# A Nanobody at the Surface of an Endonuclease Domain

The starting design was a 123-residue nanobody modelled against an endonuclease domain-containing protein from Alphaproteobacteria, where it lay across a helical stretch and two loops. All structures and binding effects described here were computed rather than measured.

Target sequence: MKFERPPLATRRARAMRRDATDAEKRLWLLLRDRRLGGAKFRRQAPVGPYIADFVCLRRKLIVEADGGQHADTRYDAARDRWLAEEGYAVVRYSNIDILKNPDGVLMDLFERLQPPDN

Starting nanobody: DVQLVESGGGLVQPGGSLRLSCVASGFTLGFNTMGWVRQAPGKGLEWVSLILGESFIRYADSVEGRFAISRDNAKNTLYLQMNRLKPEDTAVYYCAKEYMYDRSRGIINATIAGQGTQVTVSS

Modelled complex:
């Protein structure tokens, strides 16, 4: 019987989990305390039958760190459809964008928080 | 207590320059969307400039190329360098926290907590 030691994939998985945790923390630091344009975000908040990573209820904007965990496309599609029907927009940023390009994430979110021009 | 203290205004001739300062207390200025608004006599508030993060800076069309917003996080202070001043720049200038703008109107939501600083551009 050969002893199985963690391969390179296990080290990569551990690194990915750390990056995801760091990305969620970084995103919250950008959003907490009305820091982004005065918008109030809630963390891990219920929206109907679903949980949002971050949500601004007044603007119906959901923001999520997307580390590639959305492999169940039927569940994700049903959730996204329900949220869209209720007027929510869902924006997902990769962990890399959040950690390496936070100003780009801030720019995109700031523009999405503005009311429509019409 | 959130406080914003504006200074650096004054009387200046057209073409002159001024540097406005805004010292913040009760919060970390560098983590927030910050900006400048102004109010001319008898007019509503007009957005001037905003800064967010390290590099997201925007200006109203009427001041772009003439004004420069910056901050010093160590001093918790926001600045507005105003060059080539015109009589139309005459206003009370306020720094603002929780800054969000309406592209068509210039301002949607901003928290003003200071007295402002008067800028008068006149011969």
């Amino acid at each position: 019987m050969k002893f199985e030691r963690p391969p390179l994939a296990t080290r990569r998985a551990r690194a990915m989990r750390r990056d995801a945790t760091d990305a969620e923390k970084r995103l919250w630091l950008l959003l907490r305390d009305r820091r982004l344009g005065g918008a109030k975000f809630r963390r891990q908040a219920p929206v109907g039958p679903y949980i949002a990573d971050f949500v601004c209820l007044r603007r119906k904007l959901i923001v999520e760190a997307d580390g590639g965990q959305h492999a169940d496309t039927r569940y994700d599609a049903a959730r996204d459809r329900w949220l869209a029907e209720e007027g929510y927009a869902v924006v997902r940023y990769s962990n890399i964008d959040i950690l390496k390009n936070p100003d780009g994430v801030l720019m995109d979110l700031f523009e999405r928080l503005q009311p429509p021009d019409n | 207590d959130v406080q914003l203290v504006e200074s650096g205004g004054g009387l200046v001739q057209p073409g002159g320059s001024l540097r406005l300062s805004c010292v913040a207390s009760g919060f970390t200025l560098g983590f927030n969307t910050m900006g400048w608004v102004r109010q001319a006599p008898g007019k509503g508030l007009e957005w001037v400039s905003l800064i967010l993060g390290e590099s997201f800076i925007r200006y109203a069309d009427s001041v772009e190329g003439r004004f420069a917003i910056s901050r010093d996080n160590a001093k918790n202070t926001l600045y507005l360098q105003m060059n080539r001043l015109k009589p139309e720049d005459t206003a009370v200038y306020y720094c603002a926290k929780e800054y969000m703008y309406d592209r068509s109107r210039g301002i949607i939501n901003a928290t003003i907590a200071g007295q402002g600083t008067q800028v008068t551009v006149s011969s």

Residues are numbered sequentially along each chain, not by an antibody scheme. The binder's first complementarity-determining region (CDR1) met the target loop around R35. CDR2 covered the target's helical residues D103, L106, M107 and F110, while CDR3 reached both that loop and the target segment from F110 to P115.

Each design was compared with the parent sequence, the best so far, and its mutation was carried forward only if predicted binding improved.

## Contacts from the three CDRs

The first design, R103H, replaced a CDR3 arginine that formed a salt bridge with target E111. The variant's predicted grip on the target loosened. No reliable bound arrangement emerged, but histidine, being shorter and mostly neutral, probably could not sustain the charge pair.

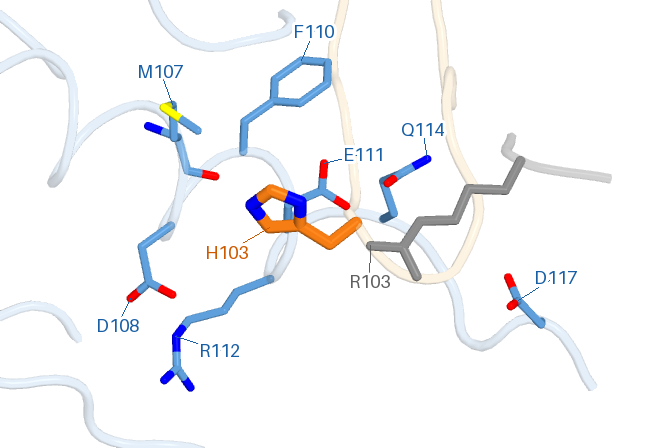
R103H overlaid on the parent's pose near target E111, Q114 and D117, with the old side chain gray, the new one orange and target residues blue. In every panel, a dashed line is a polar contact in that particular model; the discussion ignores those that don't recur across predictions.

In CDR1, F31N changed a phenylalanine that rested against target R35. As a result, computed affinity decreased. The variant could not be placed with confidence. An aromatic ring offers an arginine a broad surface, which a small amide presumably could not match.

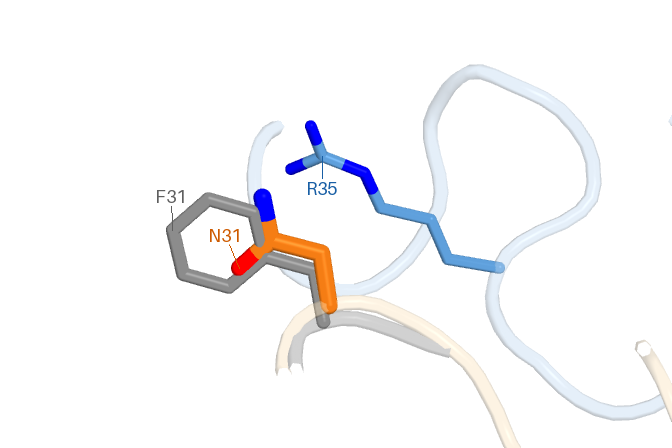
F31N laid onto the parent's pose beside target R35.

In CDR2, E54P altered a residue whose backbone hydrogen-bonded to target D103. The modelled complex was likely looser than with the parent sequence, and its geometry was uncertain. Proline lacks an amide hydrogen and restricts the backbone, either of which could have disturbed that bond.

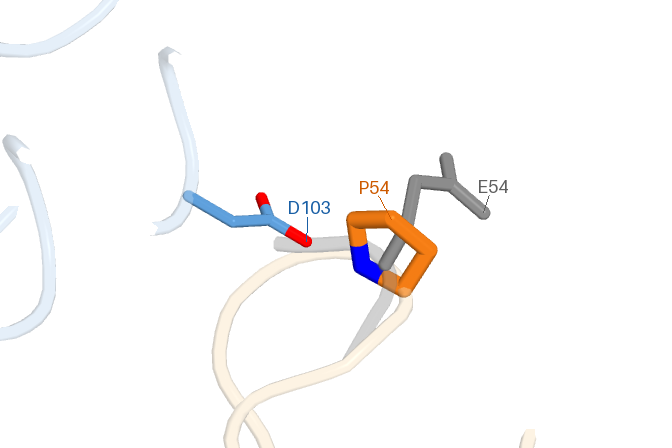
E54P laid onto the parent's pose beside target D103.

R103N exchanged the binder's salt-bridge partner for target E111 for a neutral amide. This variant was expected to associate less readily than the parent sequence, and it had no dependable pose. As with histidine, polarity alone seemed a poor substitute for arginine's reach and charge.

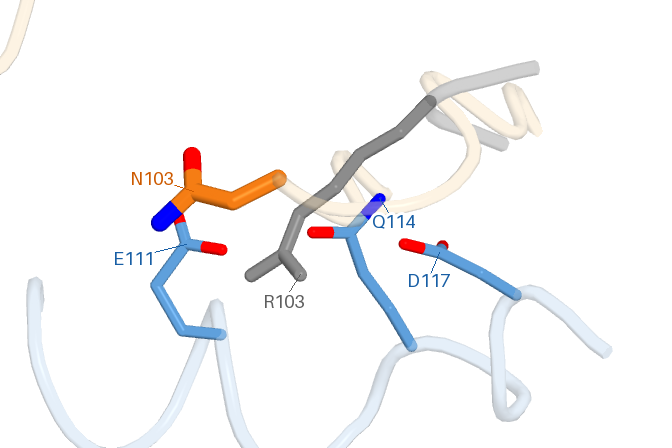
R103N superimposed on the parent's pose near target E111, Q114 and D117.

## Around the target's R35 loop

N32Y enlarged a CDR1 residue that lay against target R35. The predicted grip tightened, and the variant became the parent sequence. Binder Y32 kept the contact with R35 and added a hydrogen bond to target D33. Tyrosine probably suited the site because its ring could lie along one residue while its hydroxyl reached another.

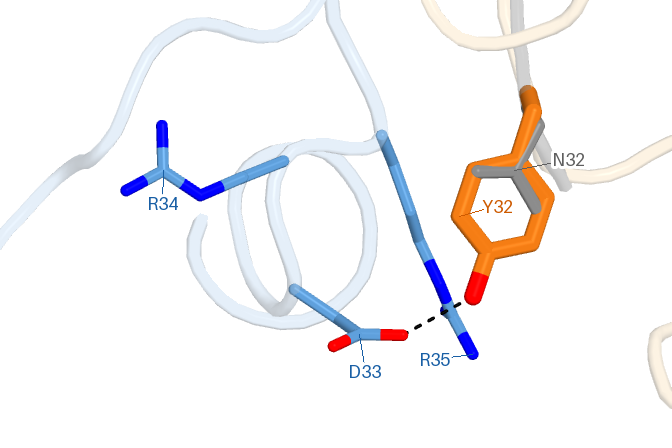
N32Y with target D33, R34 and R35.

Y99N replaced a CDR3 tyrosine that only grazed target G37 and F110. Computed affinity fell sharply, and no trustworthy pose remained. Such faint contacts did not explain the loss, although the ring may have supported the shape of CDR3 itself.

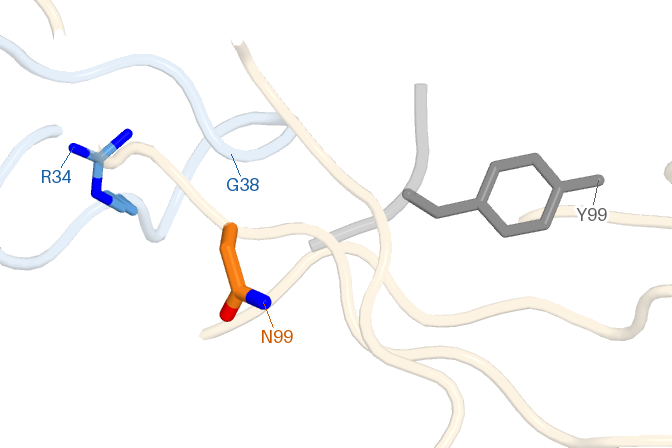
Y99N overlaid on the parent's pose near target R34 and G38.

## The helical face

F56A trimmed a CDR2 ring that sat against target M107 and F110. The complex was predicted to be far tighter than with the parent sequence, so the mutation was kept alongside N32Y. Binder A56 touched target D103 and M107, and binder L52 and R58 both gained contact with M107. Meanwhile, binder L52 left target L36, and binder E98 left target R34. The smaller side chain probably let CDR2 settle more snugly onto the helix, suggesting that a residue can make hydrophobic contacts and still obstruct its neighbours.

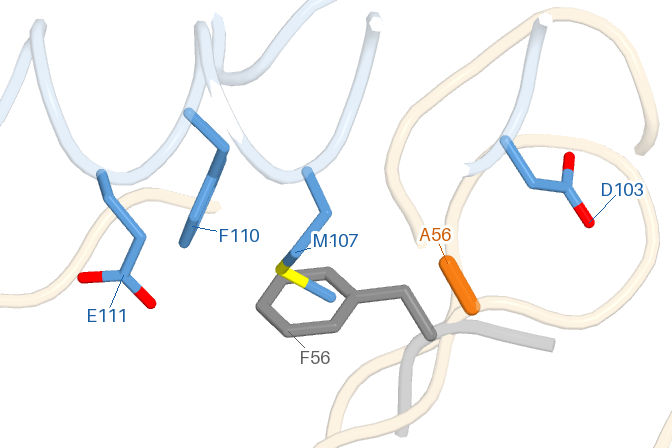
F56A with target D103, M107, F110 and E111.

E54R reversed the charge of the binder residue whose backbone bonded to target D103. The variant was expected to associate far less readily than the parent sequence, and its placement was unresolved. A positive charge near an aspartate might have seemed attractive, but the existing bond ran through the main chain. Both arginine and proline may have upset the conformation of this turn.

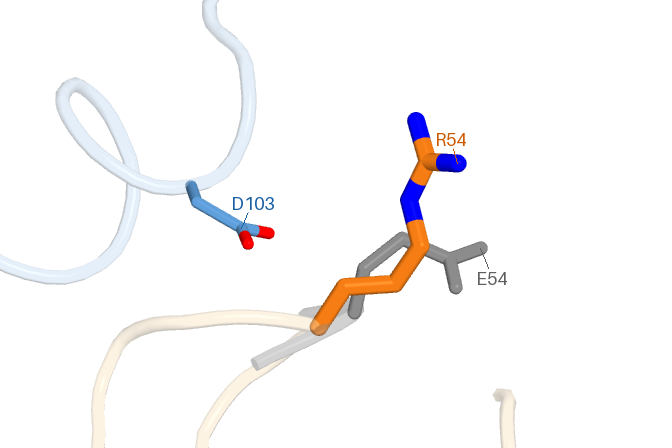
E54R superimposed on the parent's pose beside target D103.

Y101H changed a CDR3 tyrosine that leaned on target F110 and hydrogen-bonded through its backbone to target Q114. The modelled grip loosened greatly. The nanobody adopted a different pose, in which its H101 only brushed target M107 and E111. The larger, more hydrophobic ring had probably helped fix the binder's orientation.

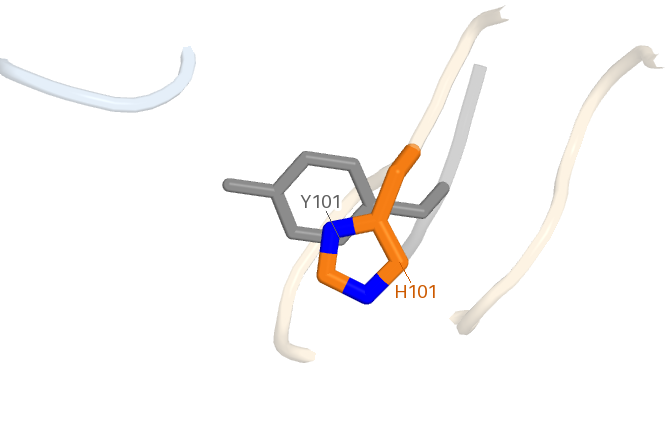
Y101H with the old binder laid onto the new pose and no target residue near enough to draw.

## Target D33 and the helix from D103 to E111

Y32R replaced the binder tyrosine that bonded to target D33 and lay against target R35. Predicted affinity decreased steeply. Binder R32 formed a salt bridge with D33 and a hydrogen bond to its backbone, but in touching R35 it brought two positive charges together. Binder F31 also lost target R35, and binder A56 lost target M107. Repulsion and poorer packing apparently outweighed the new bonds.

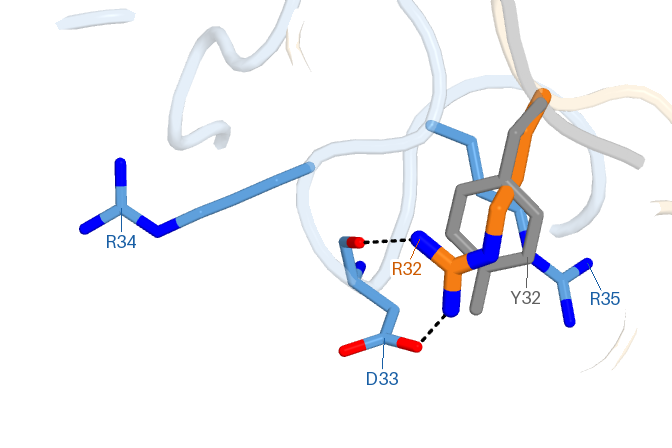
Y32R with target D33, R34 and R35.

S55F altered a CDR2 serine that hydrogen-bonded to target D103 through both backbone and side chain. The computed complex was likely looser than with the parent sequence. Binder F55 retained only the backbone bond, which pointed to the missing hydroxyl as the cause.

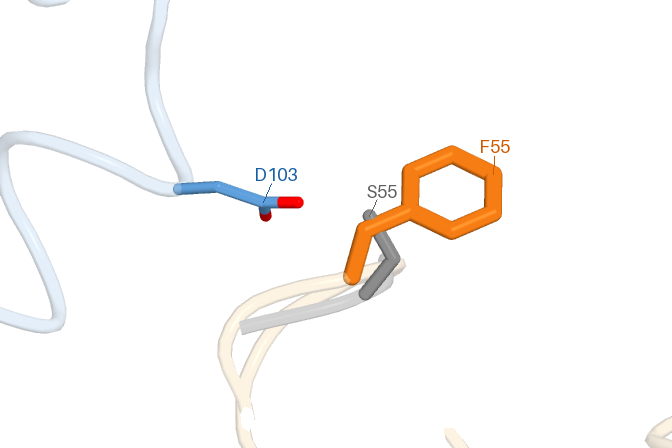
S55F beside target D103.

L52Y enlarged a binder leucine nestled among target L106, M107 and F110. The variant was predicted to associate much less readily than the parent sequence. No convincing pose was found. A rigid ring with a polar tip was probably too bulky for this hydrophobic patch.

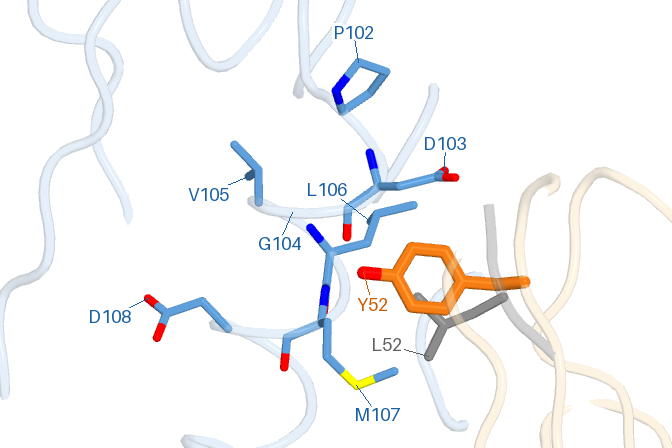
L52Y laid onto the parent's pose near target D103, L106 and M107.

Y32E put an acid in place of the binder tyrosine that spanned target D33 and R35. The expected grip slackened markedly. Binder E32 only skimmed target R34 and R35, and binder A56 lost contact with target M107. Since neither charge had helped, this mixed acidic and basic loop seemed to prefer a neutral ring.

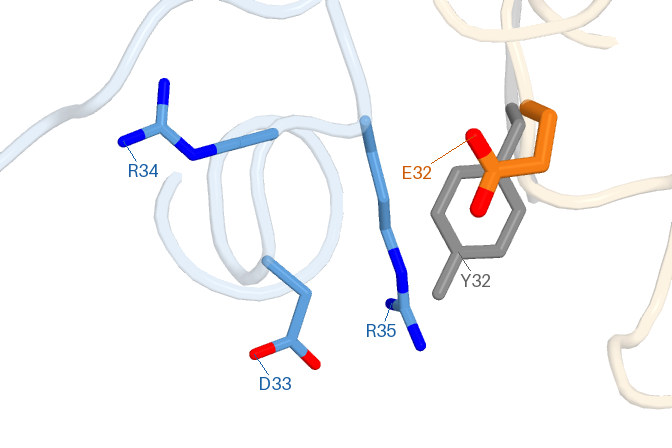
Y32E with target D33, R34 and R35.

R58S shortened an arginine at the edge of CDR2 that lay against target M107 and formed a salt bridge with target E111. Modelled affinity decreased. Binder S58 made no lasting contact with the target, presumably because serine had neither the length for M107 nor the charge for E111.

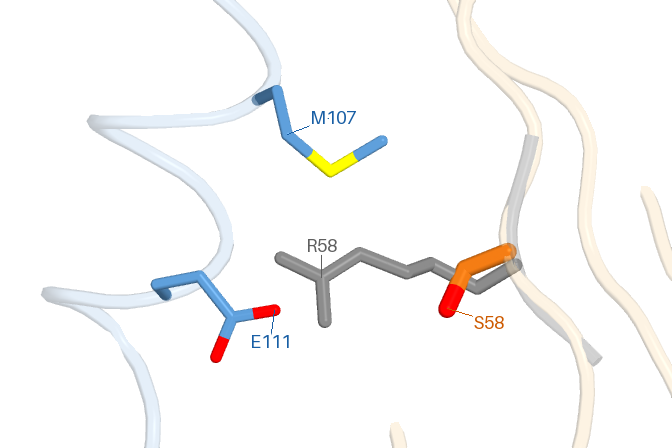
R58S with target M107 and E111.

S55P substituted proline for the binder serine whose backbone and hydroxyl both engaged target D103. The complex was predicted to be far looser than with the parent sequence. Binder P55 touched D103 without hydrogen-bonding to it. Phenylalanine had kept the backbone bond and cost less, suggesting that each bond contributed, although proline may also have strained the turn.

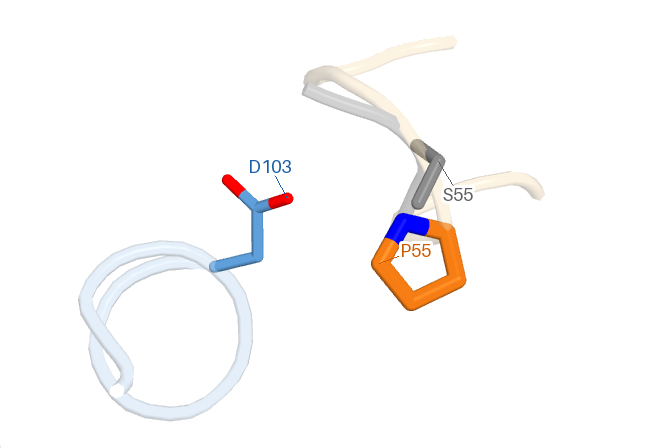
S55P beside target D103.

Y32N restored the starting residue where the binder's tyrosine contacted target D33 and R35. The variant was expected to associate far less readily than the parent sequence. Binder N32 made only glancing contact with target D33, R34 and R35. Neutrality alone was apparently insufficient without tyrosine's reach and flat surface.

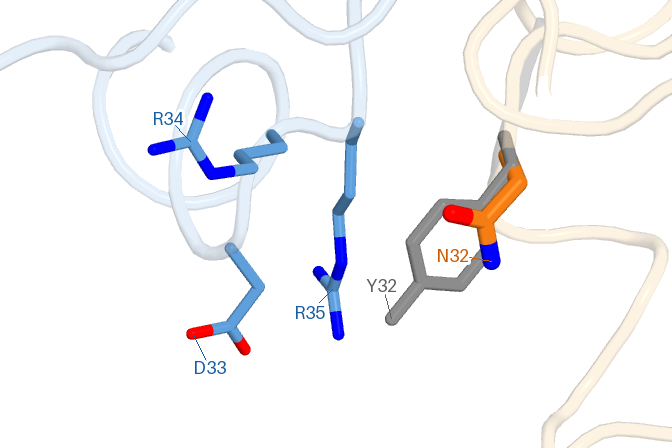
Y32N with target D33, R34 and R35.

## The whole interface

The best design overall carried N32Y and F56A. It was predicted to bind far better than the starting nanobody, with moderate confidence in the modelled interface.

Final sequence: DVQLVESGGGLVQPGGSLRLSCVASGFTLGFYTMGWVRQAPGKGLEWVSLILGESAIRYADSVEGRFAISRDNAKNTLYLQMNRLKPEDTAVYYCAKEYMYDRSRGIINATIAGQGTQVTVSS

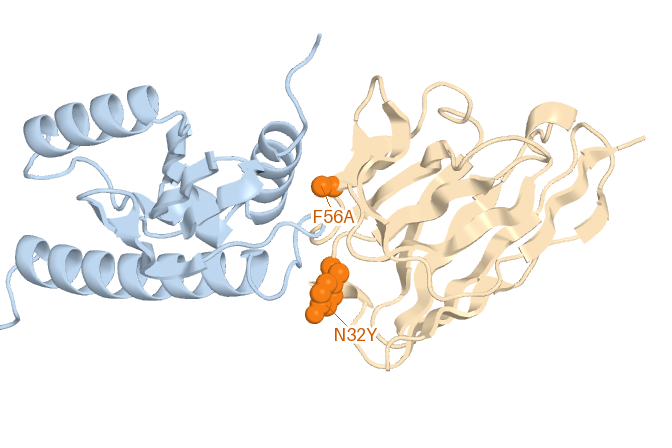
The final complex, with the target pale blue, the binder pale orange and the side chains changed by N32Y and F56A as orange spheres.

At the target's R35 loop, the predictions favored aromatic side chains at binder positions 31 and 32, beside binder T33 and its backbone pairing with the loop. On the helix, they favored a compact CDR2: leucine at 52 for the hydrophobic patch, glutamate at 54 and serine at 55 for hydrogen bonds to target D103, and a small residue, alanine, at 56. Long, positive arginines at binder positions 58 and 103 suited target E111. Tyrosine was preferred at binder position 101, against target F110, and at binder position 99, despite its scant direct contact.

The binder changes to avoid, according to the predictions, were a charge or a short amide at 32, proline at 54 or 55, arginine at 54, bulky rings at 52, 55 or 56, and smaller replacements for F31, R58, Y99, Y101 or R103.